Interviewer: The target is a bacterial putative competence/damage inducible protein, with this sequence: MDLQVEKIAKILVDRSARICLVESCTGGLISKMLTDIPGSSKWFECGLVTYSNESKIALVGVPSEVIAQYGAVSAETAKEMAMGALKRFDRCDYSISVTGIAGPGGGSVAKPVGTVFFGLGVRDEHGSISASVHGKHIKGESRDQIRDVSAKCALSLFLELFD

The starting nanobody, numbered sequentially along its chain, is: EVQLVESGGRLVRTGGSLRLSCAASGFTLINYIAGWFRQAPGKEREVVAAINVNFDIPWHADFVKGRFTISRDNAKNTVYLQMNSLKPEDTAVYYCAANRRLLPFEKPSEIAYWGQGTQVTVSS

Modelled complex:
């Protein structure tokens, strides 16, 4: 059991808060890690795997023009994924979104393999939704390693909200 | 006026090291992909390295991997190319380049902003 996940579970229980995940390149790995904790139904609302552009639009309302202009792997798309999750699931206080290029193909000079963006959505005490965005160059020798490190990075970034 | 100003090019021996700098004025690099192209005599400009300045996401061409490192200093609005283990084949004019991060950064025809170039010469 991951120590990060145990810490997240305690924070969410202590705050009576719920979380929603919107994953792409990680394929559901973060949601799996979070739900490894017995009793996670108290704080885990939903994990969506929005693997295609159309599913990002349909499931969490990412504007199609954001994807067209910035690409599916972008700070802007990660932000819209995180914001959209909170708009769709009004019981959630937090969201995490992840979109990136796990490789081995799909990279470019501007967005190399290992480019991953993370959105961290927060609903405040007044019901207002906001999101912060992080971009990382996730280093890994394989697609599996990049996906795994991305999932752990998402949990680390989420924990930083509470420092 | 929007400008990219390179510095640091000079003559060095094979195996030597050199750091190129590119300072931007008239705009902030934070919203850009910035990087380096080079042009050897009789050849076309080719991309060497690039960096998403905001998120610190670097890319290096295969022919320089392990030898060159791109970096940035947002406070100085500057990107750097650290060049180690230099070879005579690295002799070229090195150009700083910048595009908004949405735009491709692979071919010279795609680049919106160029520096004047700085000569790097690697002697035997």
């Amino acid at each position: 059991m991951d120590l990060q996940v145990e810490k997240i579970a305690k924070i969410l229980v202590d705050r009576s808060a719920r979380i929603c995940l919107v994953e792409s390149c990680t394929g559901g790995l973060i949601s799996k890690m979070l739900t490894d904790i017995p009793g996670s139904s108290k704080w885990f609302e939903c994990g969506l795997v929005t693997y295609s552009n159309e599913s990002k639009i349909a499931l969490v309302g990412v504007p199609s023009e954001v994807i067209a202009q910035y690409g599916a792997v972008s700070a802007e798309t990660a932000k819209e994924m995180a914001m959209g999750a909170l708009k769709r699931f009004d019981r959630c206080d937090y969201s995490i979104s992840v979109t990136g290029i796990a490789g081995p193909g799909g990279g470019s000079v501007a967005k190399p393999v290992g480019t991953v963006f993370f959105g961290l959505g927060v609903r405040d005490e007044h019901g207002s939704i906001s999101a912060s965005v992080h971009g990382k160059h996730i280093k890994g020798e394989s697609r599996d390693q990049i996906r795994d490190v991305s999932a752990k990075c998402a949990l680390s970034l989420f924990l930083e909200l509470f420092d | 006026e929007v400008q990219l100003v390179e510095s640091g090019g000079r003559l060095v021996r094979t195996g030597g090291s050199l750091r190129l700098s590119c300072a931007a004025s008239g705009f902030t690099l934070i919203n850009y992909i910035a990087g380096w192209f080079r042009q050897a005599p009789g050849k076309e400009r080719e991309v060497v390295a690039a960096i998403n300045v905001n998120f610190d996401i670097p890319w290096h061409a295969d022919f320089v991997k392990g030898r060159f490192t791109i970096s940035r200093d947002n406070a100085k609005n500057t990107v750097y190319l650290q060049m180690n283990s230099l070879k005579p084949e690295d002799t070229a004019v090195y150009y700083c380049a910048a595009n908004r991060r949405l735009l491709p950064f692979e071919k010279p025809s795609e680049i919106a902003y160029w520096g004047q170039g700085t000569q790097v010469t690697v002697s035997s």

Designer: Every structure here, and every gain, loss or tie, is computed rather than measured.

Interviewer: The first step is N54R, in the binder's CDR2 loop. What happens?

Designer: Predicted affinity rises, and this variant becomes the working design. The asparagine has no consistent contact with the target, whereas the arginine just reaches V133, on a target strand. The longer side chain may be what helps, though so light a touch is only a partial explanation.

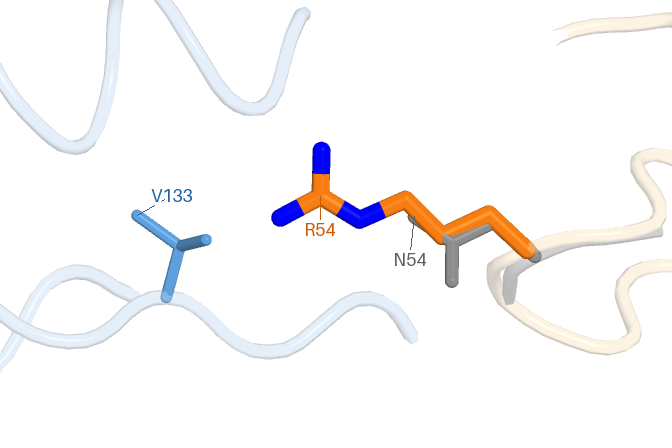
Binder mutation N54R near target V133, with the old side chain in gray, the new one in orange and target residues in blue. Throughout, dashed lines are the polar contacts of just the one model drawn; some don't hold up in repeat predictions, and the text doesn't count them.

Interviewer: What about R54V at the same position?

Designer: It ranks far worse, so R54 stays. With valine, the binder has no reliably predicted placement on the target. Valine might seem a natural partner for the target's V133, but it is short and branches close to the backbone, so it may both fall short of that residue and strain the loop.

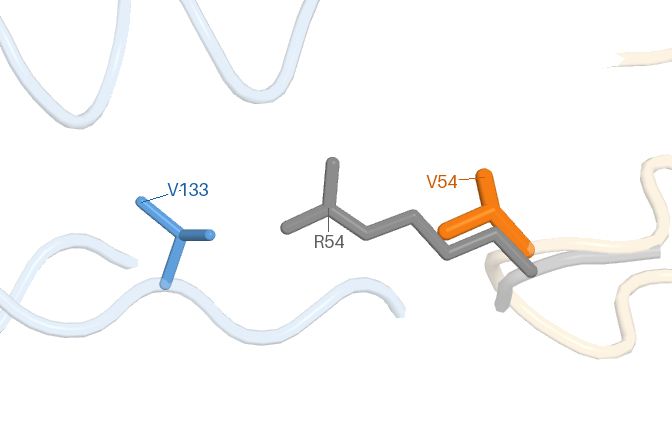
R54V laid onto the earlier design's pose, with target V133.

Interviewer: How does E106F, in CDR3, fare?

Designer: The modelled interaction gets much weaker, and we keep the glutamate. Binder E106 rests against V109, in a target loop, and hydrogen bonds to its backbone. A phenylalanine side chain cannot make that bond and adds bulk, which may be why the complex no longer has a well-defined arrangement.

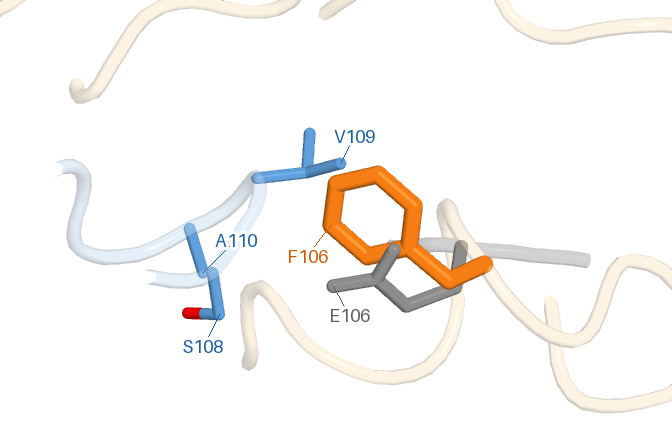
E106F overlaid on the earlier pose, with target S108, V109 and A110.

Interviewer: And L103E, also in CDR3?

Designer: Predicted affinity is essentially unchanged, so the working design retains L103. Leucine and glutamate each only graze the target's A110. When a hydrophobic side chain can give way to a charged one with so little effect, the position probably lies at the margin of the interface.

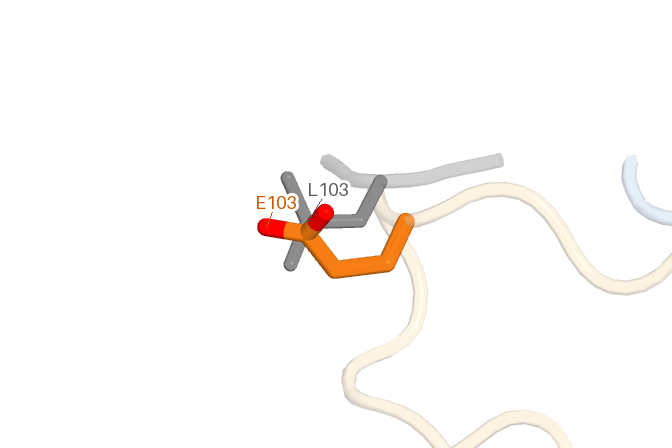
L103E on the binder, with no target residue close enough to be drawn.

Interviewer: Back at binder position 106, what does E106T do?

Designer: It is computed to be strongly unfavorable, and E106 remains. No dependable binding geometry emerges. Threonine can form hydrogen bonds, but is probably too short to reach the backbone of target V109 as glutamate does. Taken with the phenylalanine result, this suggests the position needs both reach and a polar tip.

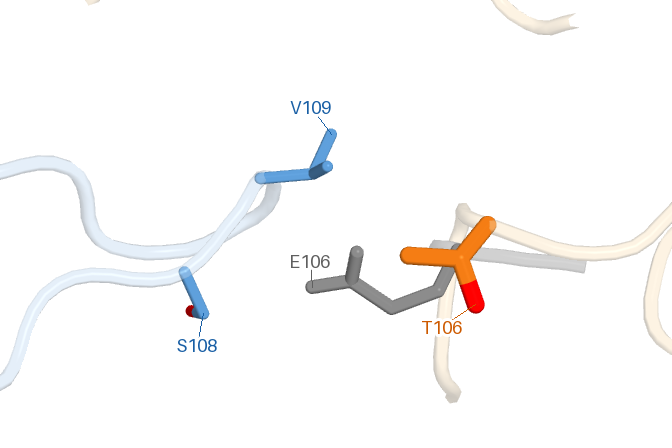
E106T shown with target S108 and V109.

Interviewer: What comes of F105K, next door in CDR3?

Designer: Predicted affinity falls sharply, so we stay with F105. Its ring lies against the target's V109, while the lysine variant cannot be placed with any certainty. A valine side chain offers only hydrocarbon, so a flexible chain ending in a positive charge is likely a poor substitute for a broad nonpolar face.

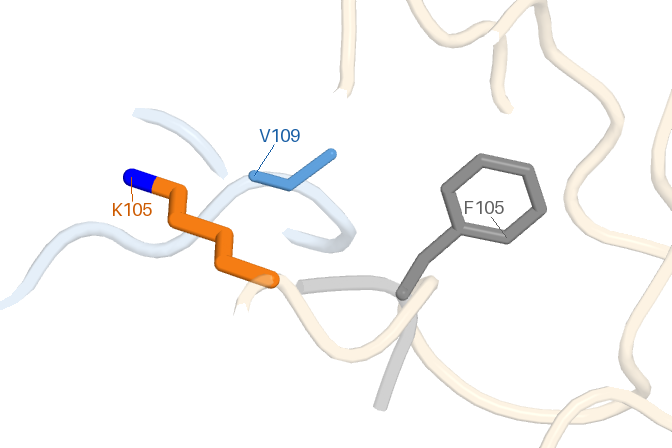
F105K superimposed on the earlier pose, beside target V109.

Interviewer: How about W59T, in CDR2?

Designer: That is expected to hurt a great deal, and the tryptophan is kept. Binder W59 covers both V109 and P112 in the target loop. With threonine, the prediction does not settle on a bound arrangement. Presumably such a small side chain cannot span the two nonpolar residues the way the large indole ring does.

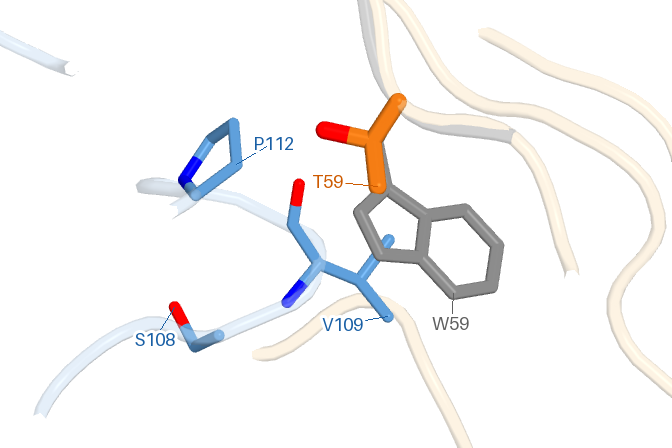
W59T laid onto the earlier pose, with target S108, V109 and P112.

Interviewer: What is the effect of A50I, also in CDR2?

Designer: It ranks much worse and is set aside. Binder A50 only brushes target V109, and the isoleucine variant gives no trustworthy complex to inspect. My inference is crowding, since the binder's V47, W59, F105 and E106 already gather around that valine. A light contact does not always mean there is room to fill.

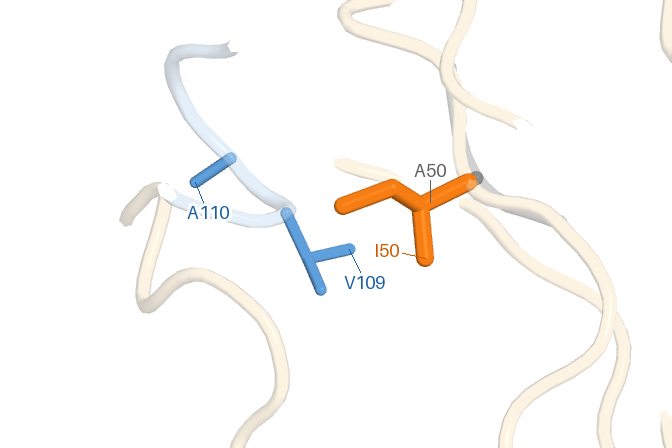
A50I overlaid on the earlier pose, with target V109 and A110.

Interviewer: Staying in CDR2, what does I57V give?

Designer: A large drop in predicted affinity, so I57 stays. The isoleucine nestles against the target's P112, F117, K136 and H137, bridging the loop and the strands. With valine, the binder's placement becomes uncertain. Valine is just one carbon smaller and still hydrophobic, which suggests that exact fit matters here.

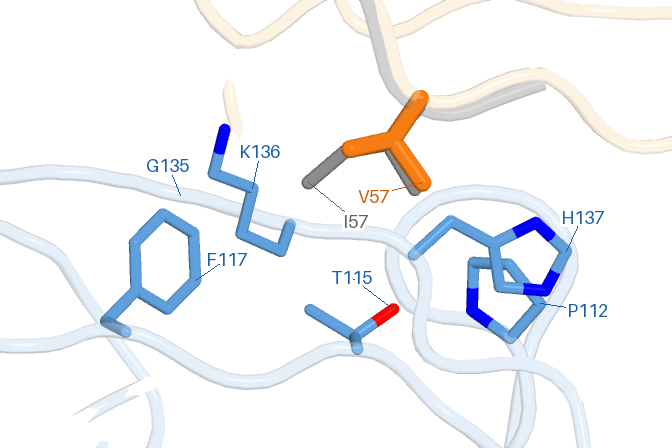
I57V on the earlier pose, among target P112, T115, F117, G135, K136 and H137.

Interviewer: What happens with R101P, in CDR3?

Designer: The modelled interaction gets stronger, and P101 joins R54 in the working design. The arginine forms a salt bridge with target E76, whereas proline gives that up and merely skims target A110. These contacts don't explain the gain. Proline restricts the backbone and might hold CDR3 in a useful shape, and salt bridges can be worth little when water competes for both charges.

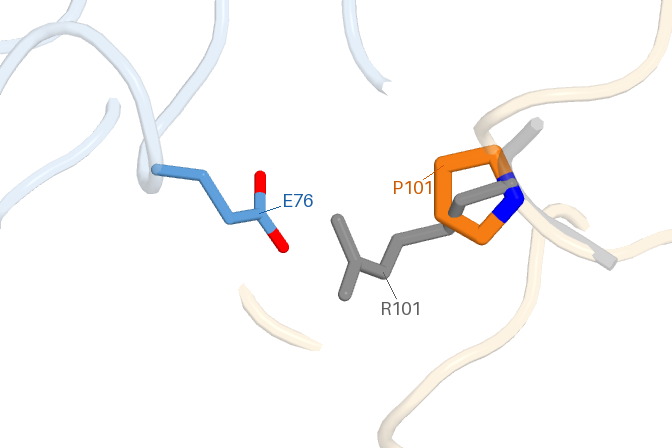
R101P shown with target E76.

Interviewer: On that background, how does R54Q in CDR2 compare?

Designer: It is computed to be unfavorable, so arginine is carried forward. Glutamine loses the light touch on target V133 and finds no lasting contact of its own. Elsewhere, binder I33 stops packing against target A110, as does binder V47 against target V109. Position 54 may therefore influence how the whole nanobody sits.

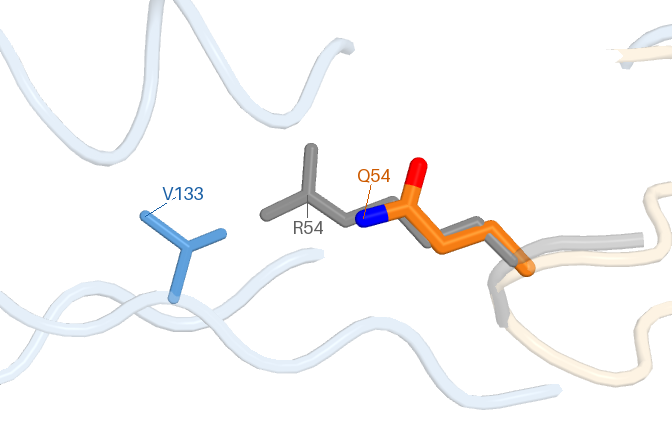
R54Q shown with target V133.

Interviewer: And I57N, in the same loop?

Designer: This mutation ranks far below the working design and is dropped. In place of isoleucine's packing against target P112, F117, K136 and H137, there is no convincing bound structure. Asparagine is not much smaller, but it has a different shape, and its amide would probably be costly to bury against proline and phenylalanine.

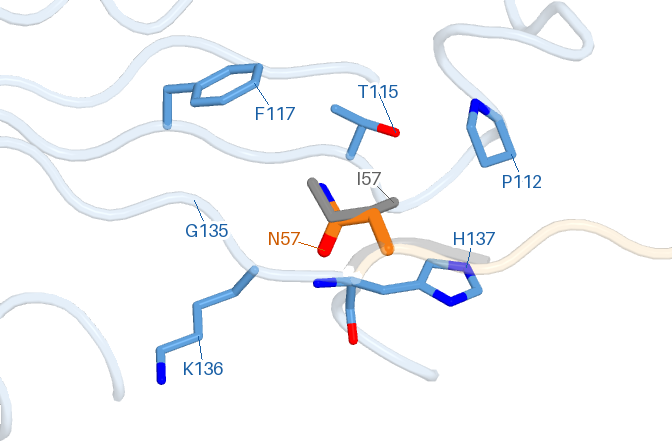
I57N laid onto the earlier pose, with target residues including P112, F117, K136 and H137.

Interviewer: What does F105Y do in CDR3?

Designer: It is computed to be about neutral, and phenylalanine stays. Tyrosine leans on target V109 just as phenylalanine does. The shared aromatic ring seems to supply what is needed, with the extra hydroxyl tolerated but bringing no evident benefit.

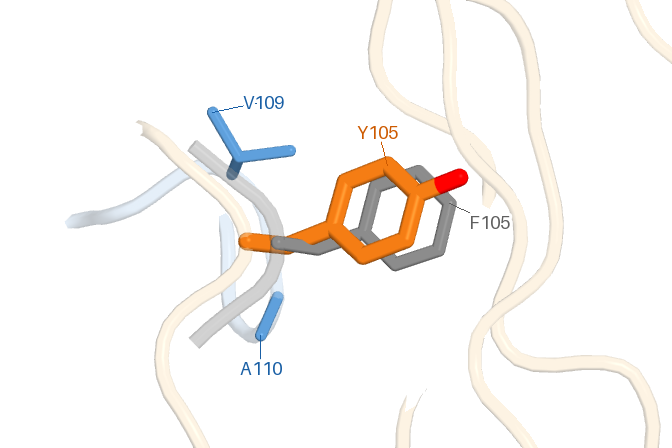
F105Y beside target V109 and A110.

Interviewer: How does F105T compare?

Designer: Predicted affinity falls, so F105 is again retained. Threonine makes only glancing contact with target V109 and A110, where the ring sits properly against V109. Across lysine, tyrosine and threonine, only the aromatic replacement holds level, which points to a need for a broad, flat surface here.

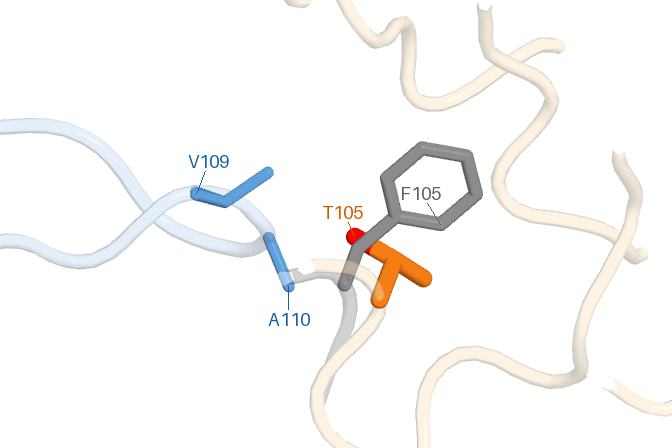
F105T beside target V109 and A110.

Interviewer: What about L102N, also in CDR3?

Designer: It is expected to help, and N102 enters the working design. Just before this step, the leucine rests against Q69, in a target helix. Asparagine hydrogen bonds to the backbone of Q69 and lies against the neighboring Y70. A smaller, polar side chain may suit a spot where the target's backbone is accessible.

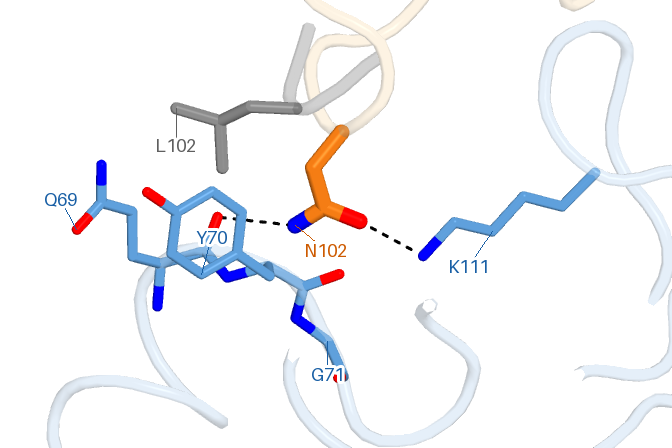
L102N with target Q69, Y70, G71 and K111.

Interviewer: Returning to CDR2, what is the result of I57Q?

Designer: The modelled interaction weakens greatly, and isoleucine keeps its place. In the working design it contacts target P112, K136 and H137, while the glutamine variant has no clear position on the target. Valine, asparagine and glutamine all fare badly, so this site appears to need isoleucine's shape as well as its nonpolar character.

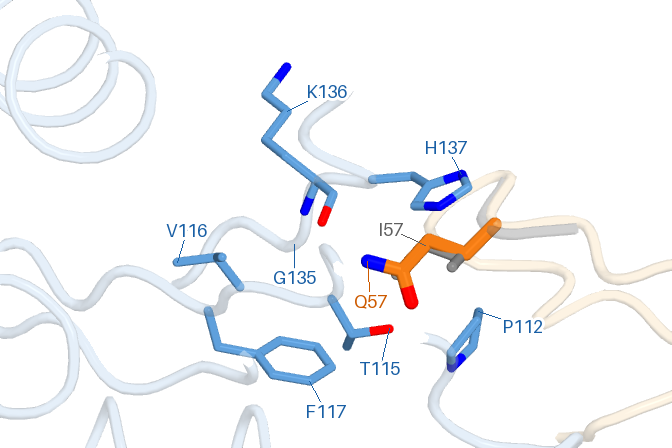
I57Q overlaid on the earlier pose, with target residues including P112, F117, K136 and H137.

Interviewer: And N102S, in CDR3?

Designer: It ranks about the same, so N102 stays. Serine preserves the contact with target Y70 but lacks the hydrogen bond to the Q69 backbone. That argues against crediting the bond alone for asparagine's advantage over leucine. Being compact and polar beside Y70 may be enough.

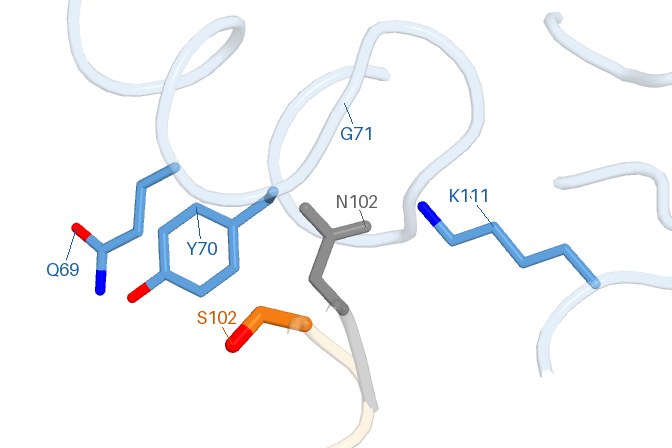
N102S with target Q69, Y70, G71 and K111.

Interviewer: Which design comes out best overall?

Designer: The one carrying N54R+R101P+L102N. It ranks far better than the start, and its interface is predicted with confidence. Its sequence is: EVQLVESGGRLVRTGGSLRLSCAASGFTLINYIAGWFRQAPGKEREVVAAINVRFDIPWHADFVKGRFTISRDNAKNTVYLQMNSLKPEDTAVYYCAANRPNLPFEKPSEIAYWGQGTQVTVSS

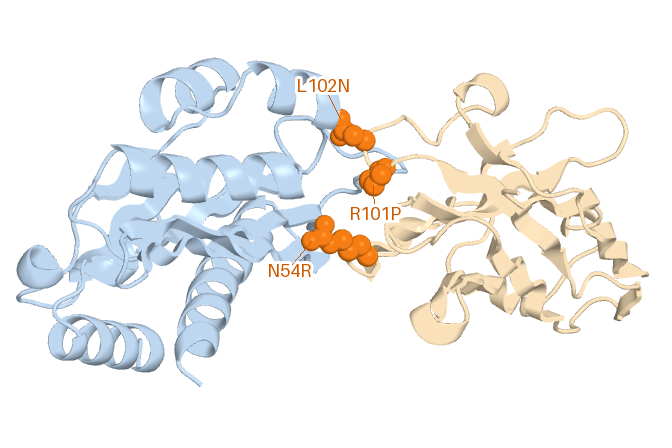
The whole final complex, with the target in pale blue, the binder in pale orange and the side chains that differ from the start as orange spheres.

Interviewer: So what does this target want from a binder?

Designer: The predictions favor a close grip on the target loop bearing V109 and P112. On the binder, that means the large ring of W59, an aromatic residue at 105, and E106 reaching the V109 backbone, with framework V47 alongside. Binder I57 links that loop to the target strand carrying K136 and H137. Binder F55 lies against target A75, F117, H134 and G135, and binder P58 against H137, although no mutation tests V47, F55 or P58.

Around this core, the predictions favor arginine at binder position 54, proline at 101 and a small polar residue at 102, while 103 accepts either leucine or glutamate. They argue against shrinking I57 or making it polar, removing the rings at 59 or 105, trading E106 for a short or nonpolar side chain, putting valine at 54, and adding bulk at A50.